Biochemist: A phenylalanine sits among tyrosines on a helix of our target, a YozE SAM-like domain-containing protein from Bacillaceae, and an antibody Fv faces it.

The target is: MTFKQWILQYINEDSPIGDLARDNKVDPKFPDSNSYEELYSYLFSQNASHLCLQSFEKAWQLYKSTATNA

The starting Fv is: VH: EVQLLESGGGVVQPGGSLRLSCAASGFTFSKYIMNWVRQAPGRGLEWVSAISPYEDNTYYADSVKGRFTISRDNSKNTLYLQMNSLRAEDTAVYYCAKLDLIRIEGVGTFVFAYWGQGTLVTVSS VL: DIVMTQSPLSLPVTPGEPASISCRSSQSLLHFEDNSALDWYLQKPGQSPQLLIYLVSKRFSGVPDRFSGSGSGTDFTLKISRVEAEDVGVYYCMQGLQPQATFGQGTRLEIK

Structural biologist: Every complex here is modelled, and every binding outcome is predicted from those models, not measured. Numbering runs sequentially along each chain. Antibody residues carry VH or VL, and the rest are the target's. The baseline is the best design so far.

Biochemist: VH Tyr59 lies against Ser45 and hydrogen-bonds to the backbone of Ser45 and Asn47. Does lysine in its place weaken binding?

Structural biologist: No, predicted binding looks unaffected, and the baseline stays. Lysine keeps the Ser45 bond but not the one to Asn47, and several neighbouring contacts lapse. VH Asn57 gains a bond to the Ser45 backbone, which may compensate.

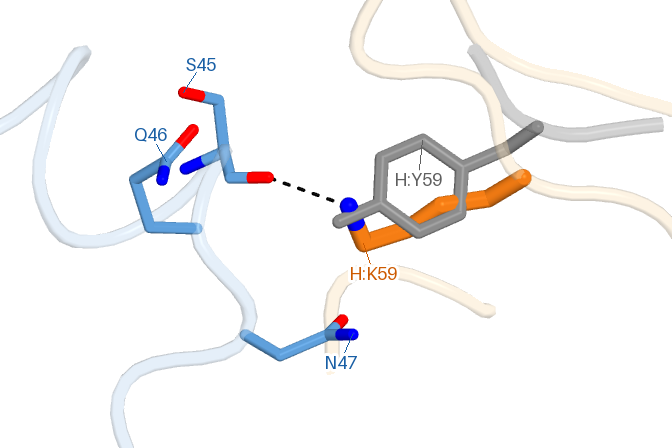
Lysine (orange) in place of VH Tyr59 (gray), with the target's Ser45, Gln46 and Asn47 in blue. The close-ups each come from a single predicted structure, whose polar contacts are dashed; only those that persist from model to model count as bonds in the text.

Biochemist: VL Gln98 only grazes Phe44. Would you expect arginine in its place to loosen the antibody's hold?

Structural biologist: No, it tightens the predicted hold, and this becomes the baseline. Arginine hydrogen-bonds to the backbone and side chain of Asn47, while VL Glu33 gains a bond to Gln54. Its length and hydrogen-bond donors probably suit that polar target loop.

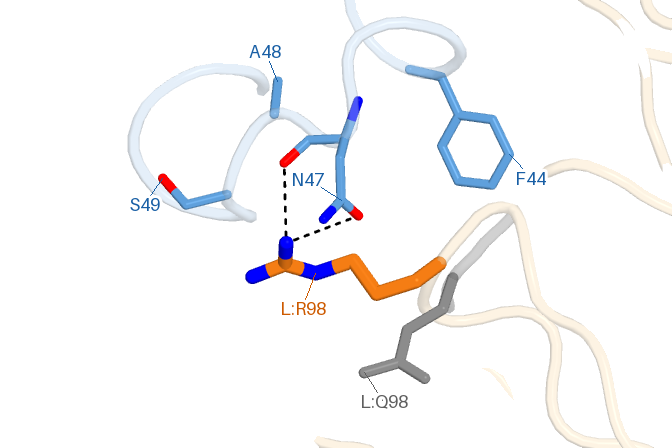
Arginine in place of VL Gln98, with Phe44, Asn47, Ala48 and Ser49.

Biochemist: VH Gly106 makes faint contact with Glu57 and Gln61. Any binding penalty from aspartate in its place?

Structural biologist: Yes, a large predicted penalty, so glycine stays. The model finds no reliable placement, leaving no contacts to read. Glu57 may repel the added negative charge, or the antibody loop may need glycine's flexibility.

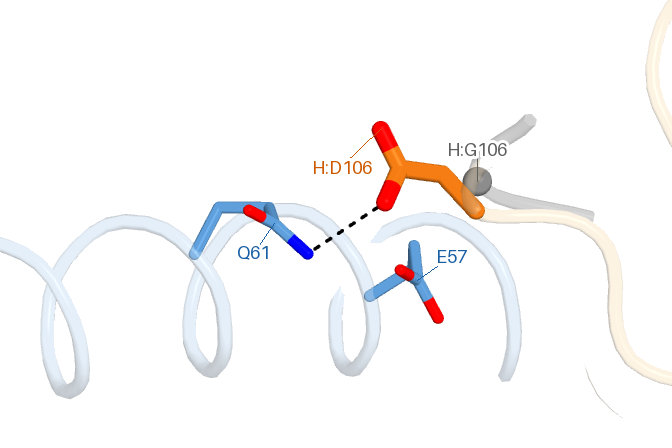
Aspartate in place of VH Gly106, with Glu57 and Gln61.

Biochemist: VH Ser52 just brushes Ser45. Would swapping the baseline for a design with arginine there improve our hit?

Structural biologist: No, it is a major predicted setback, and we keep serine. The binding geometry becomes uncertain, so I can only suggest that arginine is too bulky for this spot.

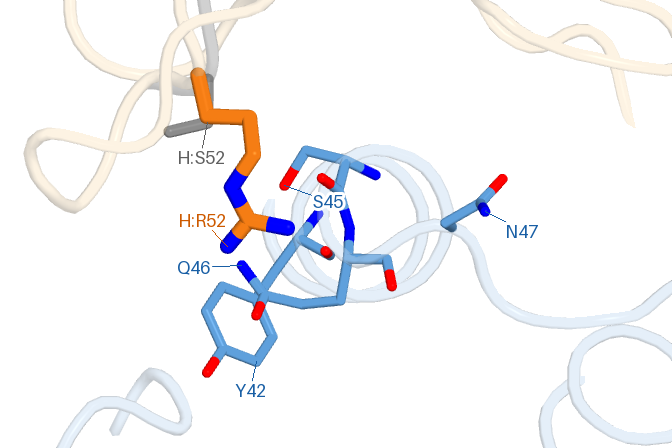
Arginine in place of VH Ser52, overlaid on the earlier design's pose, with Tyr42, Ser45, Gln46 and Asn47.

Biochemist: VL Gly96 hardly reaches Phe44. How would you describe the impact of leucine in its place?

Structural biologist: Positive, by the prediction, and it joins VL Arg98 in the baseline. Leucine rests against Phe44, and VL Arg98 gains contact with Ser49. A hydrophobic side chain probably fills space that glycine leaves empty beside the ring.

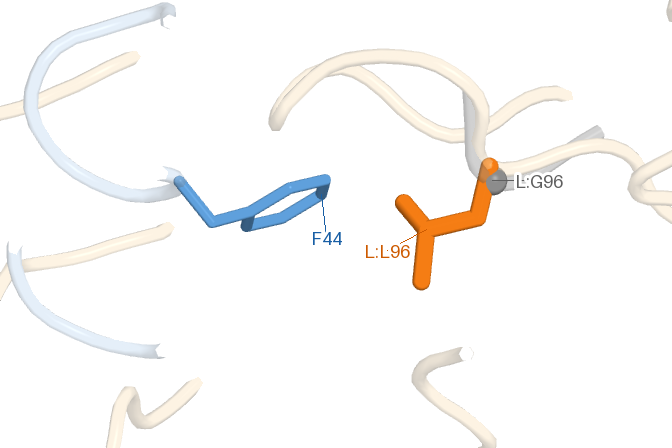
Leucine in place of VL Gly96, with Phe44.

Biochemist: The backbone of VH Gly108 hydrogen-bonds to Tyr40. How does a design with valine in its place fare against the baseline?

Structural biologist: It is predicted to fare worse, so glycine remains. Valine touches Tyr36 and Tyr40, but the backbone bond disappears. Its branched side chain may disfavour the loop shape that permits that bond.

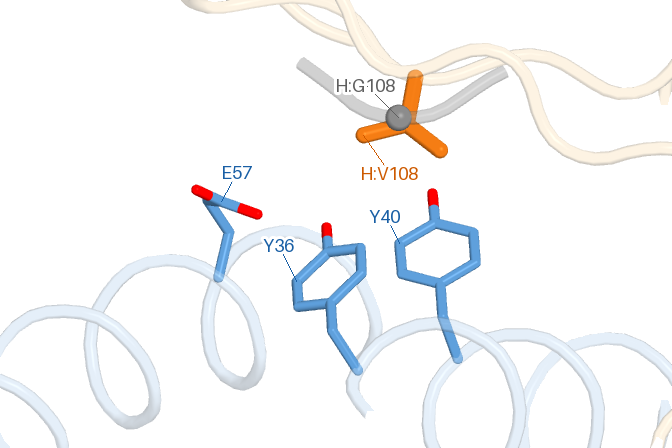
Valine in place of VH Gly108, with Tyr36, Tyr40 and Glu57.

Biochemist: VH Asp56 leans on Lys29 and hydrogen-bonds to Gln46. Does glycine in its place weaken binding?

Structural biologist: No, it strengthens predicted binding, and the replacement is carried forward. Glycine has no lasting target contact, VH Ile33 loses Ser45, and VH Tyr54 shifts its bond from the side chain of Glu38 to the backbone. The contacts don't explain the gain; perhaps glycine relaxes a strained turn.

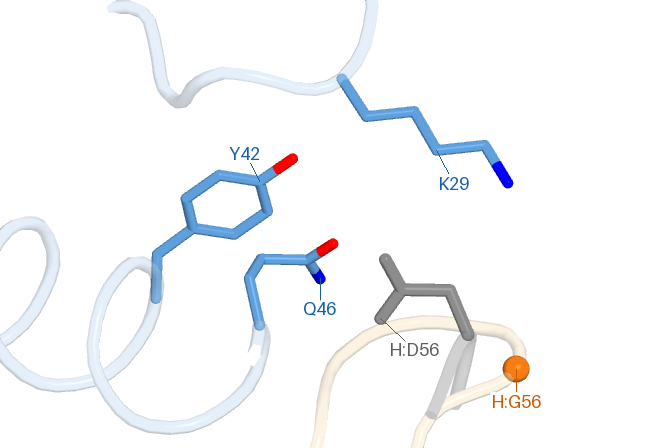
Glycine in place of VH Asp56, with Lys29, Tyr42 and Gln46.

Biochemist: VH Phe110 nestles against Tyr40, Ser41 and Phe44. Would you expect leucine in its place to loosen the hold?

Structural biologist: No, the computed hold is about the same, and phenylalanine stays. Leucine keeps Tyr40 and Phe44 but loses Ser41. VH Tyr54 gives up Glu38 and Tyr42, while VH Lys31 forms a salt bridge with Glu38 and VH Tyr32 bonds to Glu37. Hydrophobic bulk seems sufficient here, even without a ring.

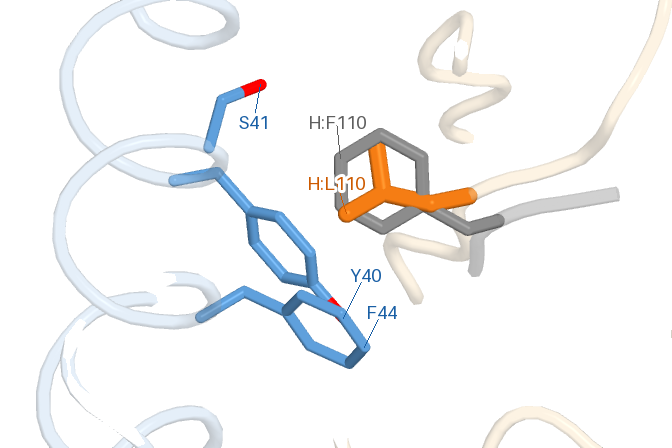
Leucine in place of VH Phe110, with Tyr40, Ser41 and Phe44.

Biochemist: VH Ile33 also sits against Phe44. Any binding penalty from valine in its place?

Structural biologist: Yes, a heavy one in the prediction, so isoleucine stays. Valine loses Phe44 and merely skims Ser41 and Ser45. VH Lys31 and VH Tyr32 again engage Glu38 and Glu37, but VH Tyr54 and VH Asn57 lose their bonds to Glu38 and Gln46. Isoleucine's extra carbon is probably needed to reach the ring.

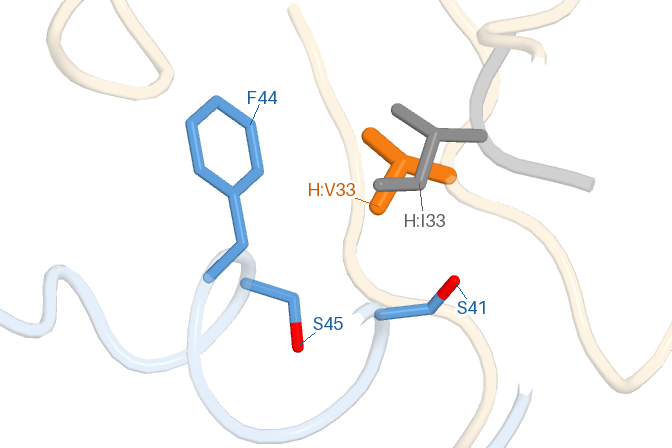
Valine in place of VH Ile33, with Ser41, Phe44 and Ser45.

Biochemist: In the baseline, VH Tyr32 scarcely meets Glu37. Would moving to a design with tryptophan there improve our hit?

Structural biologist: No, it is predicted to be a lateral change, and it isn't kept. The larger ring lies against Glu37, but VH Tyr59 loses its bond to the Asn47 backbone. Those effects may cancel.

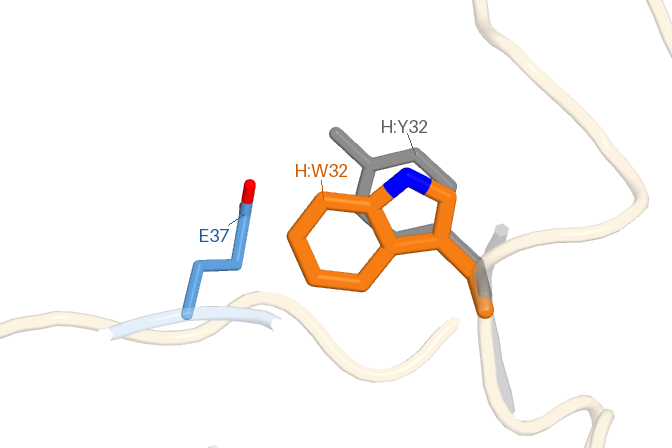
Tryptophan in place of VH Tyr32, with Glu37.

Biochemist: VH Asn57 hydrogen-bonds to Gln46. What is the impact of serine in its place?

Structural biologist: Most likely negligible for predicted binding, so the baseline stands. Serine keeps the Gln46 bond, touches Ser45 and bonds to its backbone. Either small polar residue seems adequate, and the extra contacts bring no evident benefit.

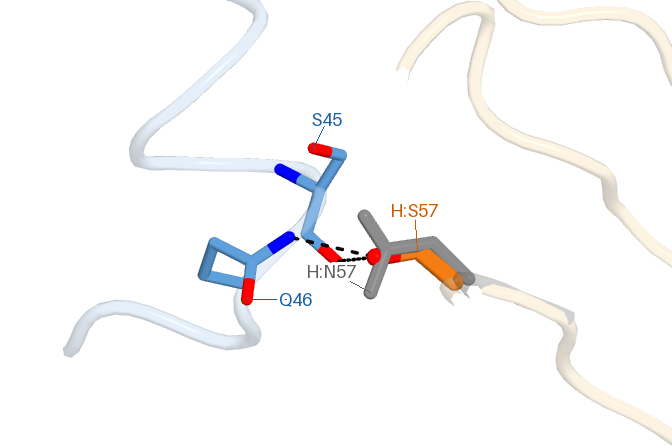
Serine in place of VH Asn57, with Ser45 and Gln46.

Biochemist: VH Arg103 lies along Tyr36 and forms a salt bridge with Glu57. Briefly, how does lysine in its place fare?

Structural biologist: It fares worse in the prediction, and arginine stays. Lysine keeps Tyr36 but loses the salt bridge, and VL Phe32 leaves Leu53. New backbone bonds from VH Gly108 to Tyr36 and Glu57, and from VL His31 to Gln54, don't make up for it. Pairing with Glu57 probably takes arginine's reach and broad tip as well as its charge.

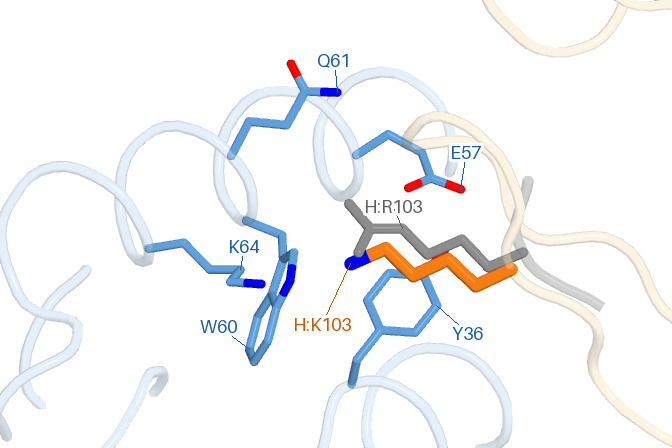
Lysine in place of VH Arg103, with Tyr36, Glu57, Trp60, Gln61 and Lys64.

Biochemist: Back to VH Phe110, against Tyr40, Ser41 and Phe44. Does lysine in its place weaken binding?

Structural biologist: Yes, it is predicted to, so the baseline is unchanged. Lysine still touches Tyr40 and Phe44 and even hydrogen-bonds to Ser41. Since leucine is tolerated, the likely cost is burying a charge, more than losing the ring.

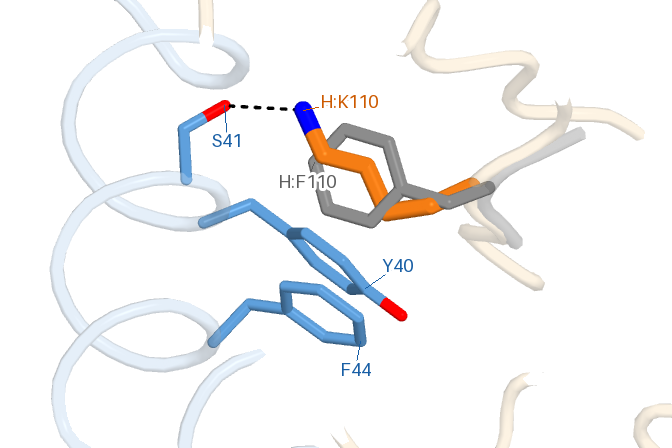
Lysine in place of VH Phe110, with Tyr40, Ser41 and Phe44.

Biochemist: VL Arg98 hydrogen-bonds to Asn47 and stretches along Asn47, Ala48 and Ser49. Would you expect proline in its place to loosen the hold?

Structural biologist: Yes, the modelled hold loosens greatly, so arginine remains. Proline touches Phe44, Asn47 and Leu53 but cannot donate hydrogen bonds. VL Pro99 loses Phe44 and VL Phe32 loses Leu53, although the antibody's backbone gains bonds to His50, Gln54 and Glu57. Losing the Asn47 bonds and stiffening the loop may both contribute.

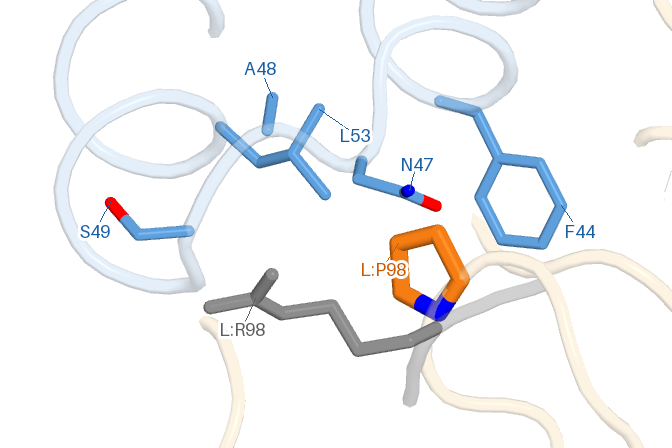
Proline in place of VL Arg98, with Phe44, Asn47, Ala48, Ser49 and Leu53.

Biochemist: VH Leu101 tucks against Tyr36, Glu37 and Tyr40. Any binding penalty from aspartate in its place?

Structural biologist: Yes, a severe predicted penalty, and leucine stays. No trustworthy arrangement of the complex emerges. Aspartate probably takes hydrophobic cover from the tyrosines while putting a like charge beside Glu37.

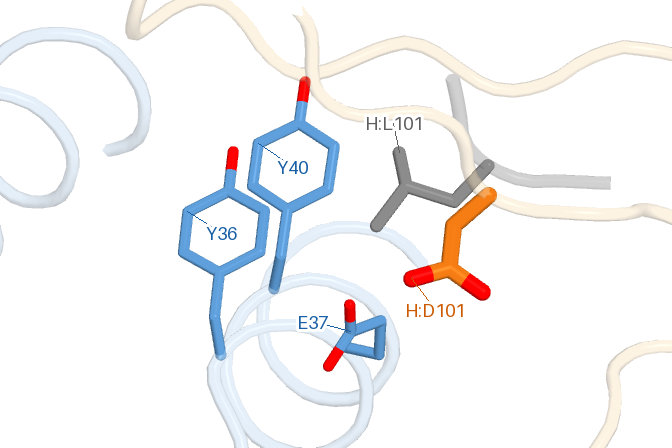
Aspartate in place of VH Leu101, with Tyr36, Glu37 and Tyr40.

Biochemist: Which design comes out best overall?

Structural biologist: The one with arginine in place of VL Gln98, leucine in place of VL Gly96 and glycine in place of VH Asp56. It is predicted to bind far better than the start, and its interface is modelled with confidence.

Its sequence is: VH: EVQLLESGGGVVQPGGSLRLSCAASGFTFSKYIMNWVRQAPGRGLEWVSAISPYEGNTYYADSVKGRFTISRDNSKNTLYLQMNSLRAEDTAVYYCAKLDLIRIEGVGTFVFAYWGQGTLVTVSS VL: DIVMTQSPLSLPVTPGEPASISCRSSQSLLHFEDNSALDWYLQKPGQSPQLLIYLVSKRFSGVPDRFSGSGSGTDFTLKISRVEAEDVGVYYCMQLLRPQATFGQGTRLEIK

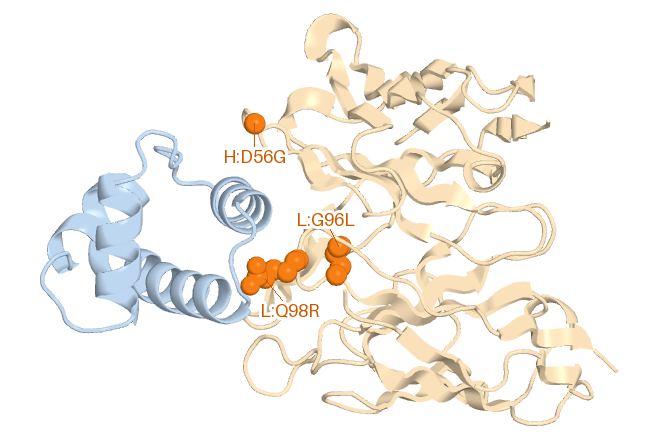
The whole final complex, with the target pale blue, the antibody pale orange and the side chains that differ from the start as orange spheres.

Biochemist: What does this target want from a binder?

Structural biologist: The predictions favor hydrophobic cover for its aromatic helix. Around Phe44, that means isoleucine at VH 33, leucine at VL 96 and phenylalanine or leucine at VH 110, with VH Leu101 over Tyr36 and Tyr40. On either side they favor arginine, at VH 103 for Glu57 and at VL 98 for the Asn47 loop. They also favor small residues in the antibody loops: glycine at VH 56, 106 and 108, and serine at VH 52, though each is compared with only one alternative. VH 32, 57 and 59 tolerate the replacements tried.

They disfavor charge in the hydrophobic patch, an acid near Glu57, a shorter side chain at VH 33 or 103, and proline at VL 98. Added contacts alone are no assurance of better predicted binding.